A helical minibinder against a bacterial transcriptional repressor

The starting design was a 71-residue minibinder, modelled with its second and third helices lying against the target, a bacterial transcriptional repressor or one domain of it. Nothing was measured: every structure and effect described here came from structure prediction.

Target sequence: MDPTFENLKQELKKKNISLSFQRLKVLEYLTQNRCHPTVEQIFTELQKDIPTLSKTTVYNTLRILAEAGLVKVITIDERESRYDSLDT

Starting design: MSELERIARFLASNPKARREFLAELRKILRATSEMLEKAKTEKDLRKAEFQASDALDQLIDEARDAMEREQ

Structure prediction before any mutation:
Amino acid sequence: MDPTFENLKQELKKKNISLSFQRLKVLEYLTQNRCHPTVEQIFTELQKDIPTLSKTTVYNTLRILAEAGLVKVITIDERESRYDSLDT
Amino acid sequence: MSELERIARFLASNPKARREFLAELRKILRATSEMLEKAKTEKDLRKAEFQASDALDQLIDEARDAMEREQ
Repeated sequence: MDPTFENLKQELKKKNISLSFQRLKVLEYLTQNRCHPTVEQIFTELQKDIPTLSKTTVYNTLRILAEAGLVKVITIDERESRYDSLDT
Repeated sequence: MSELERIARFLASNPKARREFLAELRKILRATSEMLEKAKTEKDLRKAEFQASDALDQLIDEARDAMEREQ
């Protein structure tokens, strides 16, 4: 079991966010990829290993994580937001 | 009343939420069918089962969240 993945489970529990594999993978992706990805980029990469993933789930996960203070939203224009994890 | 029954009643009374739920469900079923078509081993089949189950659980969680925001 990956220790980083276990830490992410604890962060979601502390924030009262229900655990799901897809939510954990989205947060994991952001902690490992500090390139400020868009929803489309996150979805495209994760879908390669998680074919049942929907873009709607990625968007909703990012919203929930941002509301919980685990993700930073970076808005460049009205049609595109970018995301980064808020770890220290 | 069970949580699933509460969610079902919410979807019955909220056409927009119901349409979004069904659209996501169809995507999950299509992706699962594609995984099953490509599956060559028992491990592939178990992966498809796990990912479908997880996606369906996530769909239910998202419907619950929508219900709670509207109430």

From helix 2, the binder's Glu24 hydrogen-bonded to the target's Ser54 and Thr56, while Ala31 and Met35 rested on the target loop around Pro51. From helix 3, Gln51 gripped the backbone of that loop, Phe50 and Asp54 met the target's Phe21, and Lys47 paired with its Asp49. Further along, the binder's Gln58, Asp61 and Glu62 hydrogen-bonded to the target's Ser20, Ser18 and Thr57, respectively.

Each mutant was made from, and compared with, the best design so far, called the reference. All swaps are in the binder.

E24A left predicted binding about the same and was not kept. Alanine cannot make the glutamate's hydrogen bonds to the target's Ser54 and Thr56, and the mutant had no reliable pose, so the tie said little about the value of those bonds.

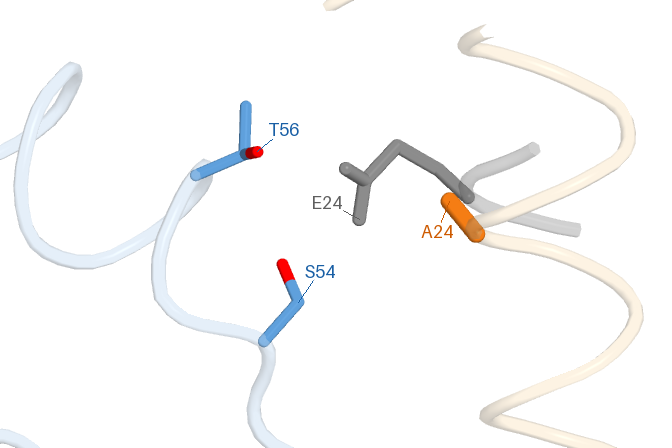
E24A, with the old side chain in gray, the new one in orange and the target's Ser54 and Thr56 in blue. Only one of the repeated predictions is pictured each time, with dashes for its possible hydrogen bonds; the text goes by what most predictions agree on, which may be fewer bonds.

E62M was predicted to strengthen binding and became the reference. On helix 3, the glutamate had hydrogen-bonded to the target's Thr57, whereas methionine lay against Asn60. The binder's Asp65 gained a salt bridge to the target's Arg63, and Lys47 lost its bridge to Asp49. A flexible, uncharged side chain may suit this helical surface better than a carboxylate, which is costly to take out of water.

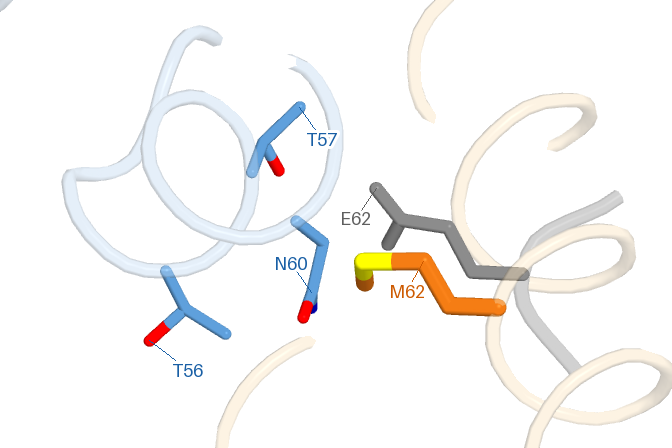
E62M beside the target's Thr56, Thr57 and Asn60.

With Q51I, predicted binding was weaker. The glutamine had hydrogen-bonded to the backbone of the target's Asp49, leaned on Ile50 and used its own backbone to bond to Thr52. Isoleucine made only packing contacts, with Pro51 and Thr52, and the binder's Ala55 also settled against Thr52. The added packing apparently did not make up for the lost hydrogen bonds.

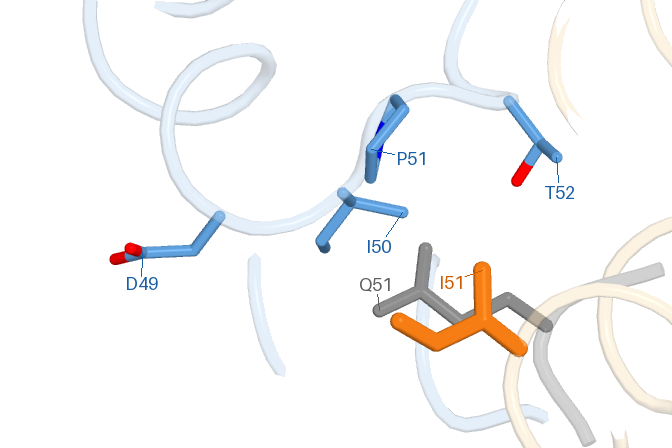
Q51I with the target's Asp49, Ile50, Pro51 and Thr52.

A48V ranked level with the reference and was set aside. Neither alanine nor the larger valine made lasting contact with the target from this helix 3 position.

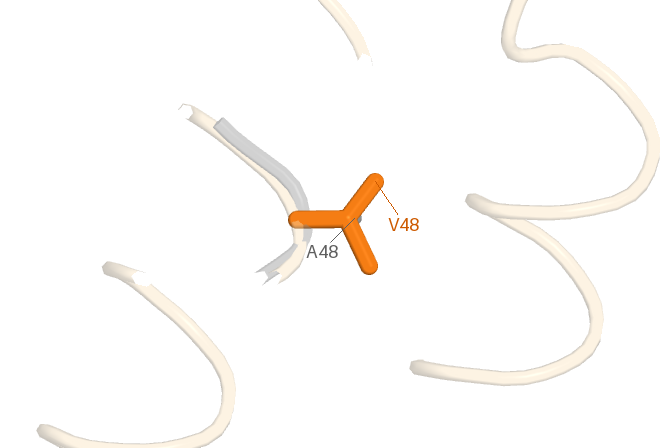
A48V, with no target residue close enough to draw.

The pair E24Q/T32V was expected to hurt binding. The binder's Glu24 had bonded to the target's Ser54 and Thr56, while Thr32, also on helix 2, had only grazed Thr52. The mutant could not be placed with confidence, so its contacts were unknown, and neither swap could be blamed alone.

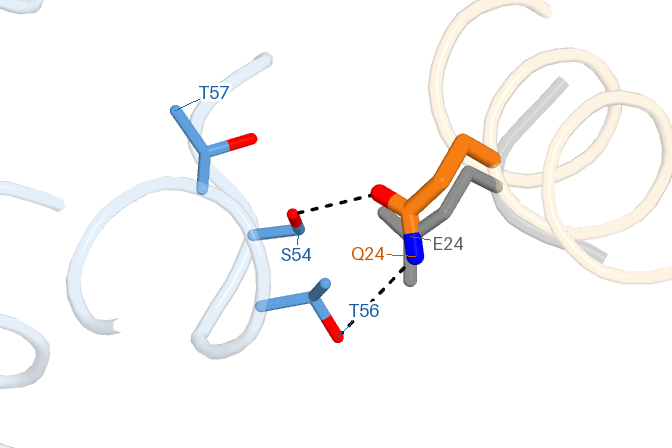
E24Q near the target's Ser54, Thr56 and Thr57.

K40A made no appreciable difference to predicted binding and was not adopted. The position lay in the loop between helices 2 and 3, where neither side chain engaged the target.

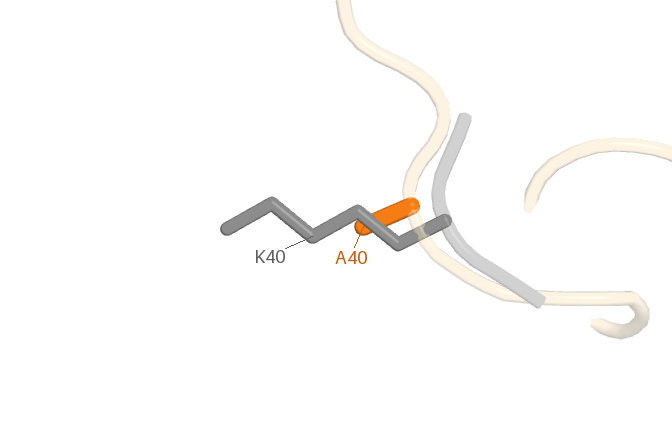
K40A, with no target residue nearby.

S33R ranked higher and joined E62M in the reference. The contacts did not explain this. Neither serine nor arginine at this helix 2 position touched the target steadily, and the salt bridge from the binder's Asp65 to the target's Arg63 disappeared. Arginine favors helices more than serine does, so an effect on the binder's own fold was possible.

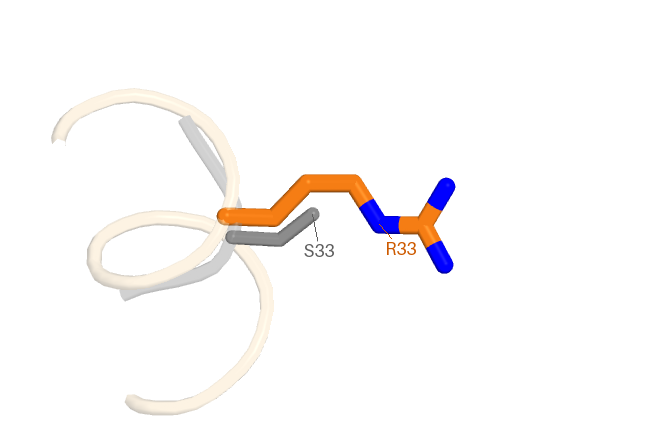
S33R, with no target residue within drawing range.

Q51I, repeated on this reference, was again computed to be unfavorable. As before, hydrogen bonds to the target's Asp49 and Thr52 gave way to packing against Pro51 and Thr52, and the binder's Ala55 met Thr52. The binder's Gln58 also switched a hydrogen bond from the target's Arg23 to Gln22. The repeat supported the idea that this loop prefers a polar partner.

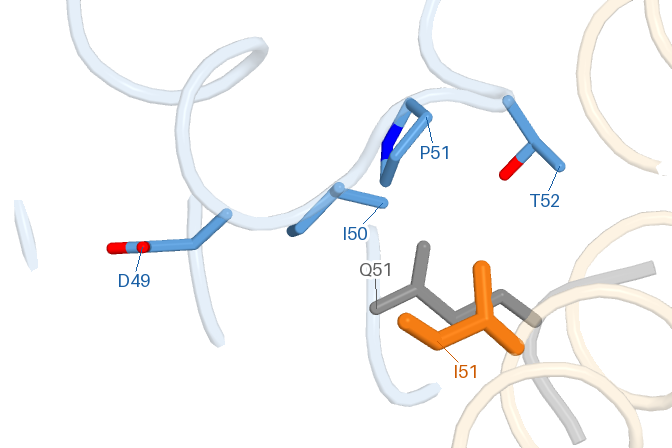
Q51I against the target loop of Asp49, Ile50, Pro51 and Thr52.

Predicted binding was far weaker for F50Y/M62L, although the contact partners stayed the same. Tyrosine still lay on the target's Phe21, and leucine on its Asn60. The added hydroxyl or the shorter, branched leucine might have fitted poorly, but the contacts did not show why the drop was so large, and the swaps were never separated.

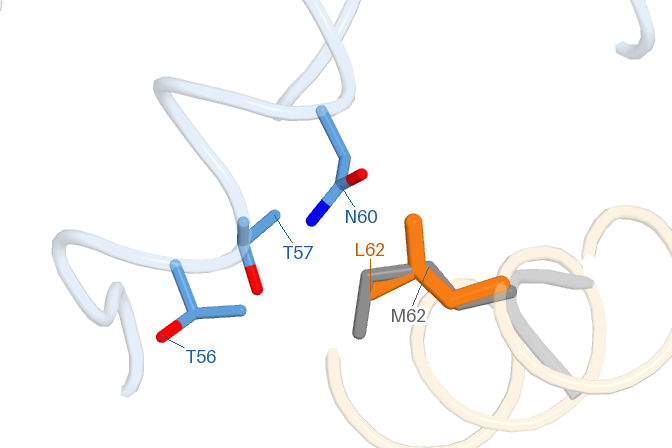
M62L beside the target's Thr56, Thr57 and Asn60.

Q58T was expected to help and was carried forward. Threonine kept the glutamine's hydrogen bond to the target's Ser20 and its packing against Arg23, but gave up a hydrogen bond to that arginine. The binder's Asp65 now formed a salt bridge with Arg23 and touched Ile64, Met62 reached the target's Thr57, and Asp61 lost its bond to Ser18. The shorter side chain may have let this end of helix 3 sit more snugly while freeing the arginine for an acidic partner.

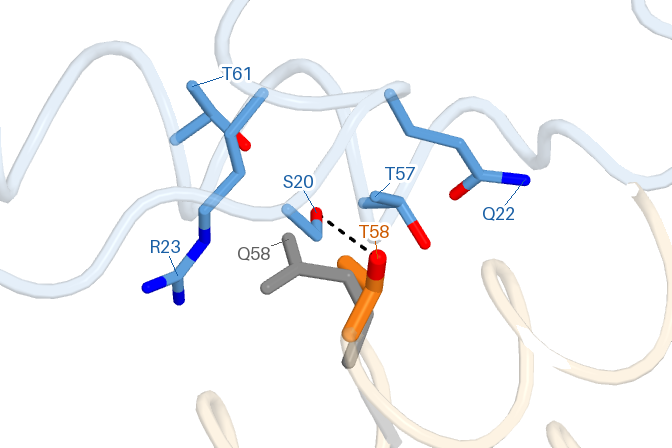
Q58T among the target's Ser20, Gln22, Arg23, Thr57 and Thr61.

K47R was computed to be neutral and was dropped. By then the lysine only brushed the target's Asp49, and arginine made no persistent contact, so the original salt bridge was not restored.

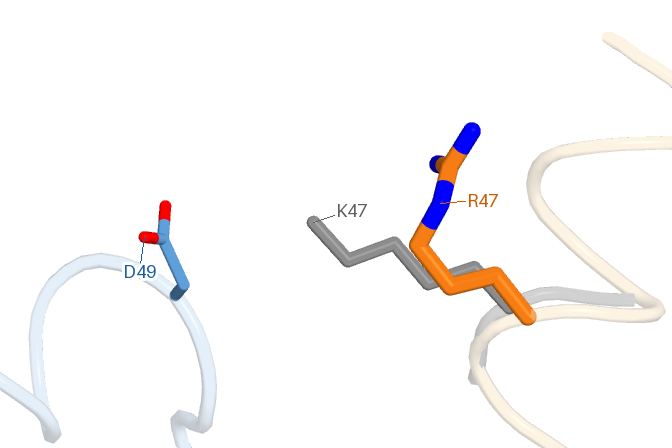
K47R near the target's Asp49.

R64K likewise left the ranking much as it was and was not retained. It exchanged one positive side chain for another at a helix 3 position that stayed clear of the target.

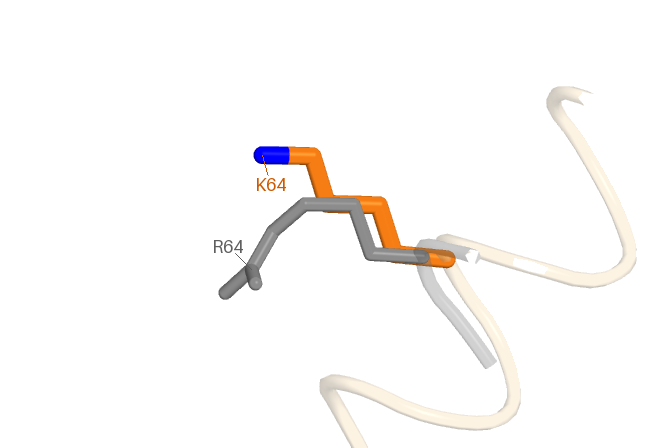
R64K, with no target residue close enough to show.

With D57N/M67Y, predicted binding was stronger, and both swaps entered the reference. Neither helix 3 position held a contact with the target before or after. Elsewhere, the binder's Asp54 gained packing against the target's Ser20, while Thr58 drew away from Arg23 and Asp65 from Ile64. These shifts gave no clear explanation, and the gain could be credited only to the pair.

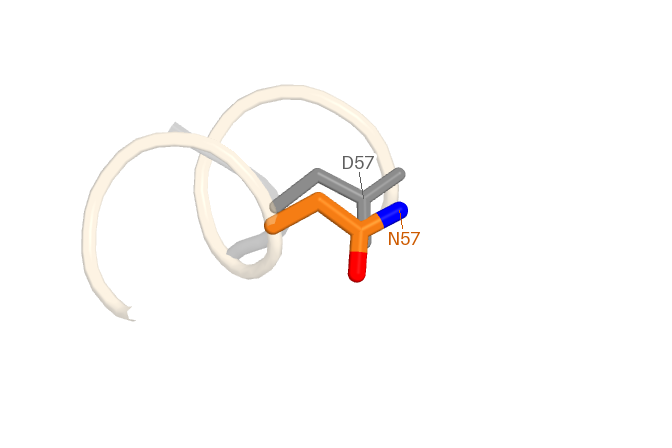
D57N, with no target residue in range.

E20L/Q51I ranked about the same as the reference and was not kept. On helix 2, Leu20 just reached the target's Thr56, where the glutamate had made no contact. Ile51 again lacked the loop hydrogen bonds and this time lay against the target's Phe21 and Thr52, while the binder's Ala31 and Ala55 met Pro51 and Thr52, respectively. Extra nonpolar contact may have offset the loss, but E20L was never tried alone and the reference had changed since the earlier Q51I mutants.

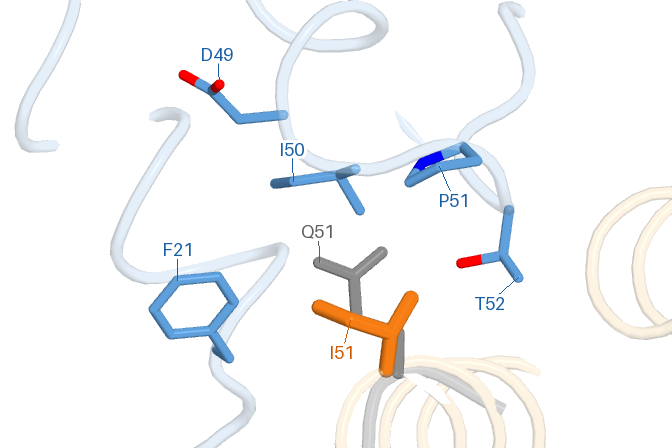
Q51I with the target's Phe21, Asp49, Ile50, Pro51 and Thr52.

A55E was predicted to weaken binding sharply. The helix 3 alanine had lightly touched the target's Gln22 and Thr52, and with glutamate no dependable pose was found. There was probably too little room between those residues for a long, charged side chain.

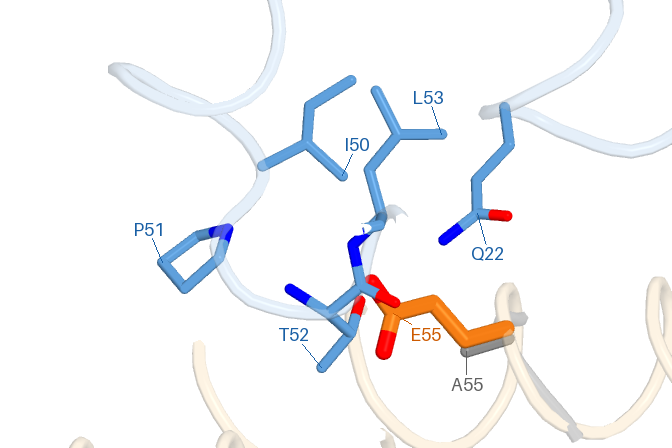
A55E laid onto the earlier design's pose, near the target's Gln22, Ile50, Pro51, Thr52 and Leu53.

Predicted binding was essentially unchanged by E37K, which was left out. The swap reversed a charge on helix 2, but neither side chain had a partner on the target.

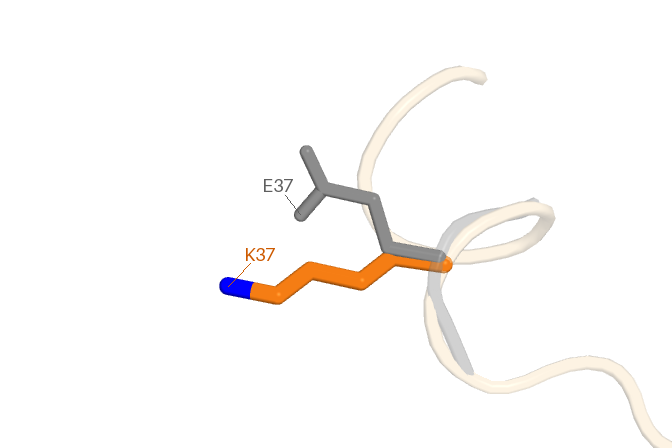
E37K, with no target residue near enough to draw.

E24H ranked lower. In place of the glutamate's hydrogen bonds to the target's Ser54 and Thr56, histidine only skimmed Ser54 and Thr57. The binder's Lys27, Ala31 and Ala55 picked up packing against the target loop, but Gln51 lost its backbone bond to Thr52. A carboxylate seemed the better match for the two hydroxyls, though the earlier tie with alanine, uncertain as that pose was, meant it could not be called essential.

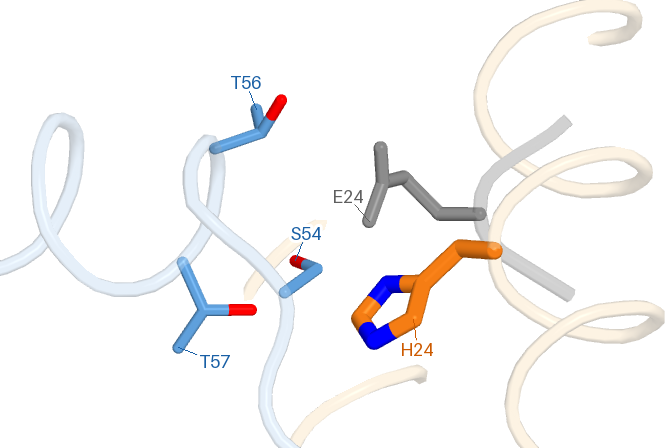
E24H near the target's Ser54, Thr56 and Thr57.

K40A, tried on the newer reference, again had no clear predicted effect and was not kept. The loop position still made no lasting contact with the target.

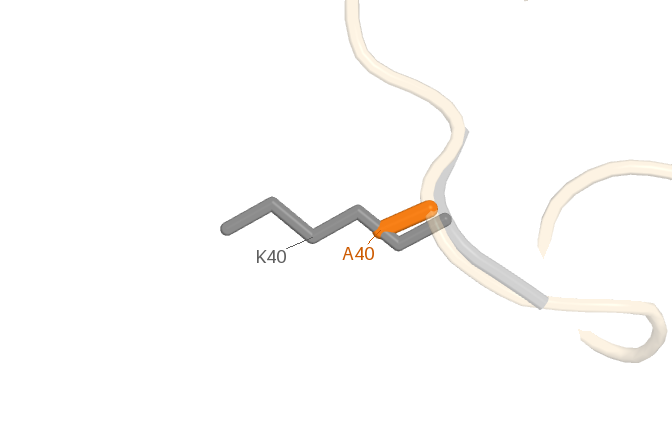
K40A, with no target residue close enough to be drawn.

The best design overall was S33R/D57N/Q58T/E62M/M67Y. It ranked far higher than the starting design, and its interface was predicted with confidence.

Final design: MSELERIARFLASNPKARREFLAELRKILRATREMLEKAKTEKDLRKAEFQASDALNTLIDMARDAYEREQ

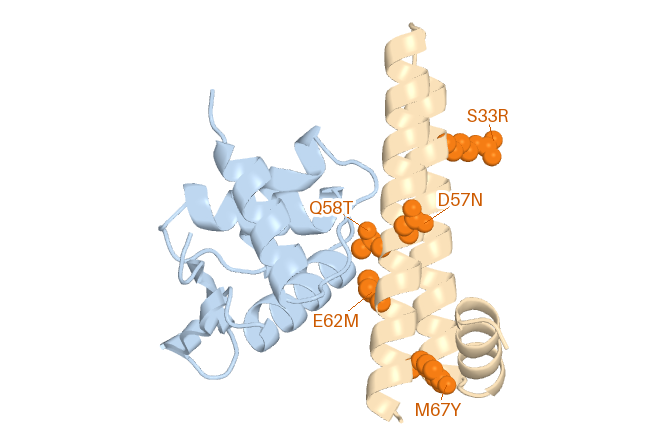
The final complex, with the target in pale blue, the binder in pale orange and the side chains that differ from the start as orange spheres.

For this target, the predictions favored polar anchors flanked by nonpolar packing. The anchors were the binder's Glu24 on the target's Ser54 and Thr56, Gln51 on the loop from Asp49 to Thr52, and Asp54 on the backbone of Phe21 and Gln22. Around them, the binder's Phe50 covered the target's Phe21, and Ala31 and Met35 lay on Thr52 and Pro51. Further along helix 3, the predictions favored a short hydroxyl side chain at 58 for the target's Ser20 and a flexible nonpolar one at 62 for Thr57 and Asn60. The binder's acidic Asp61 and Asp65 paired with the target's Arg23, and Arg69 paired with Glu67 despite lying near the like-charged Arg63. Of all these binder positions, 31, 35, 54, 61, 65 and 69 were never varied, so their roles rested on modelled contacts alone.

The predictions argued most strongly against glutamate in place of the small Ala55 and against F50Y/M62L together. They also disfavored histidine at 24, the pair E24Q/T32V, and isoleucine at 51 on its own. Away from the interface, they favored Arg33 and the Asn57/Tyr67 pair for unclear reasons, and were indifferent to the swaps tried at 37, 40, 47, 48 and 64.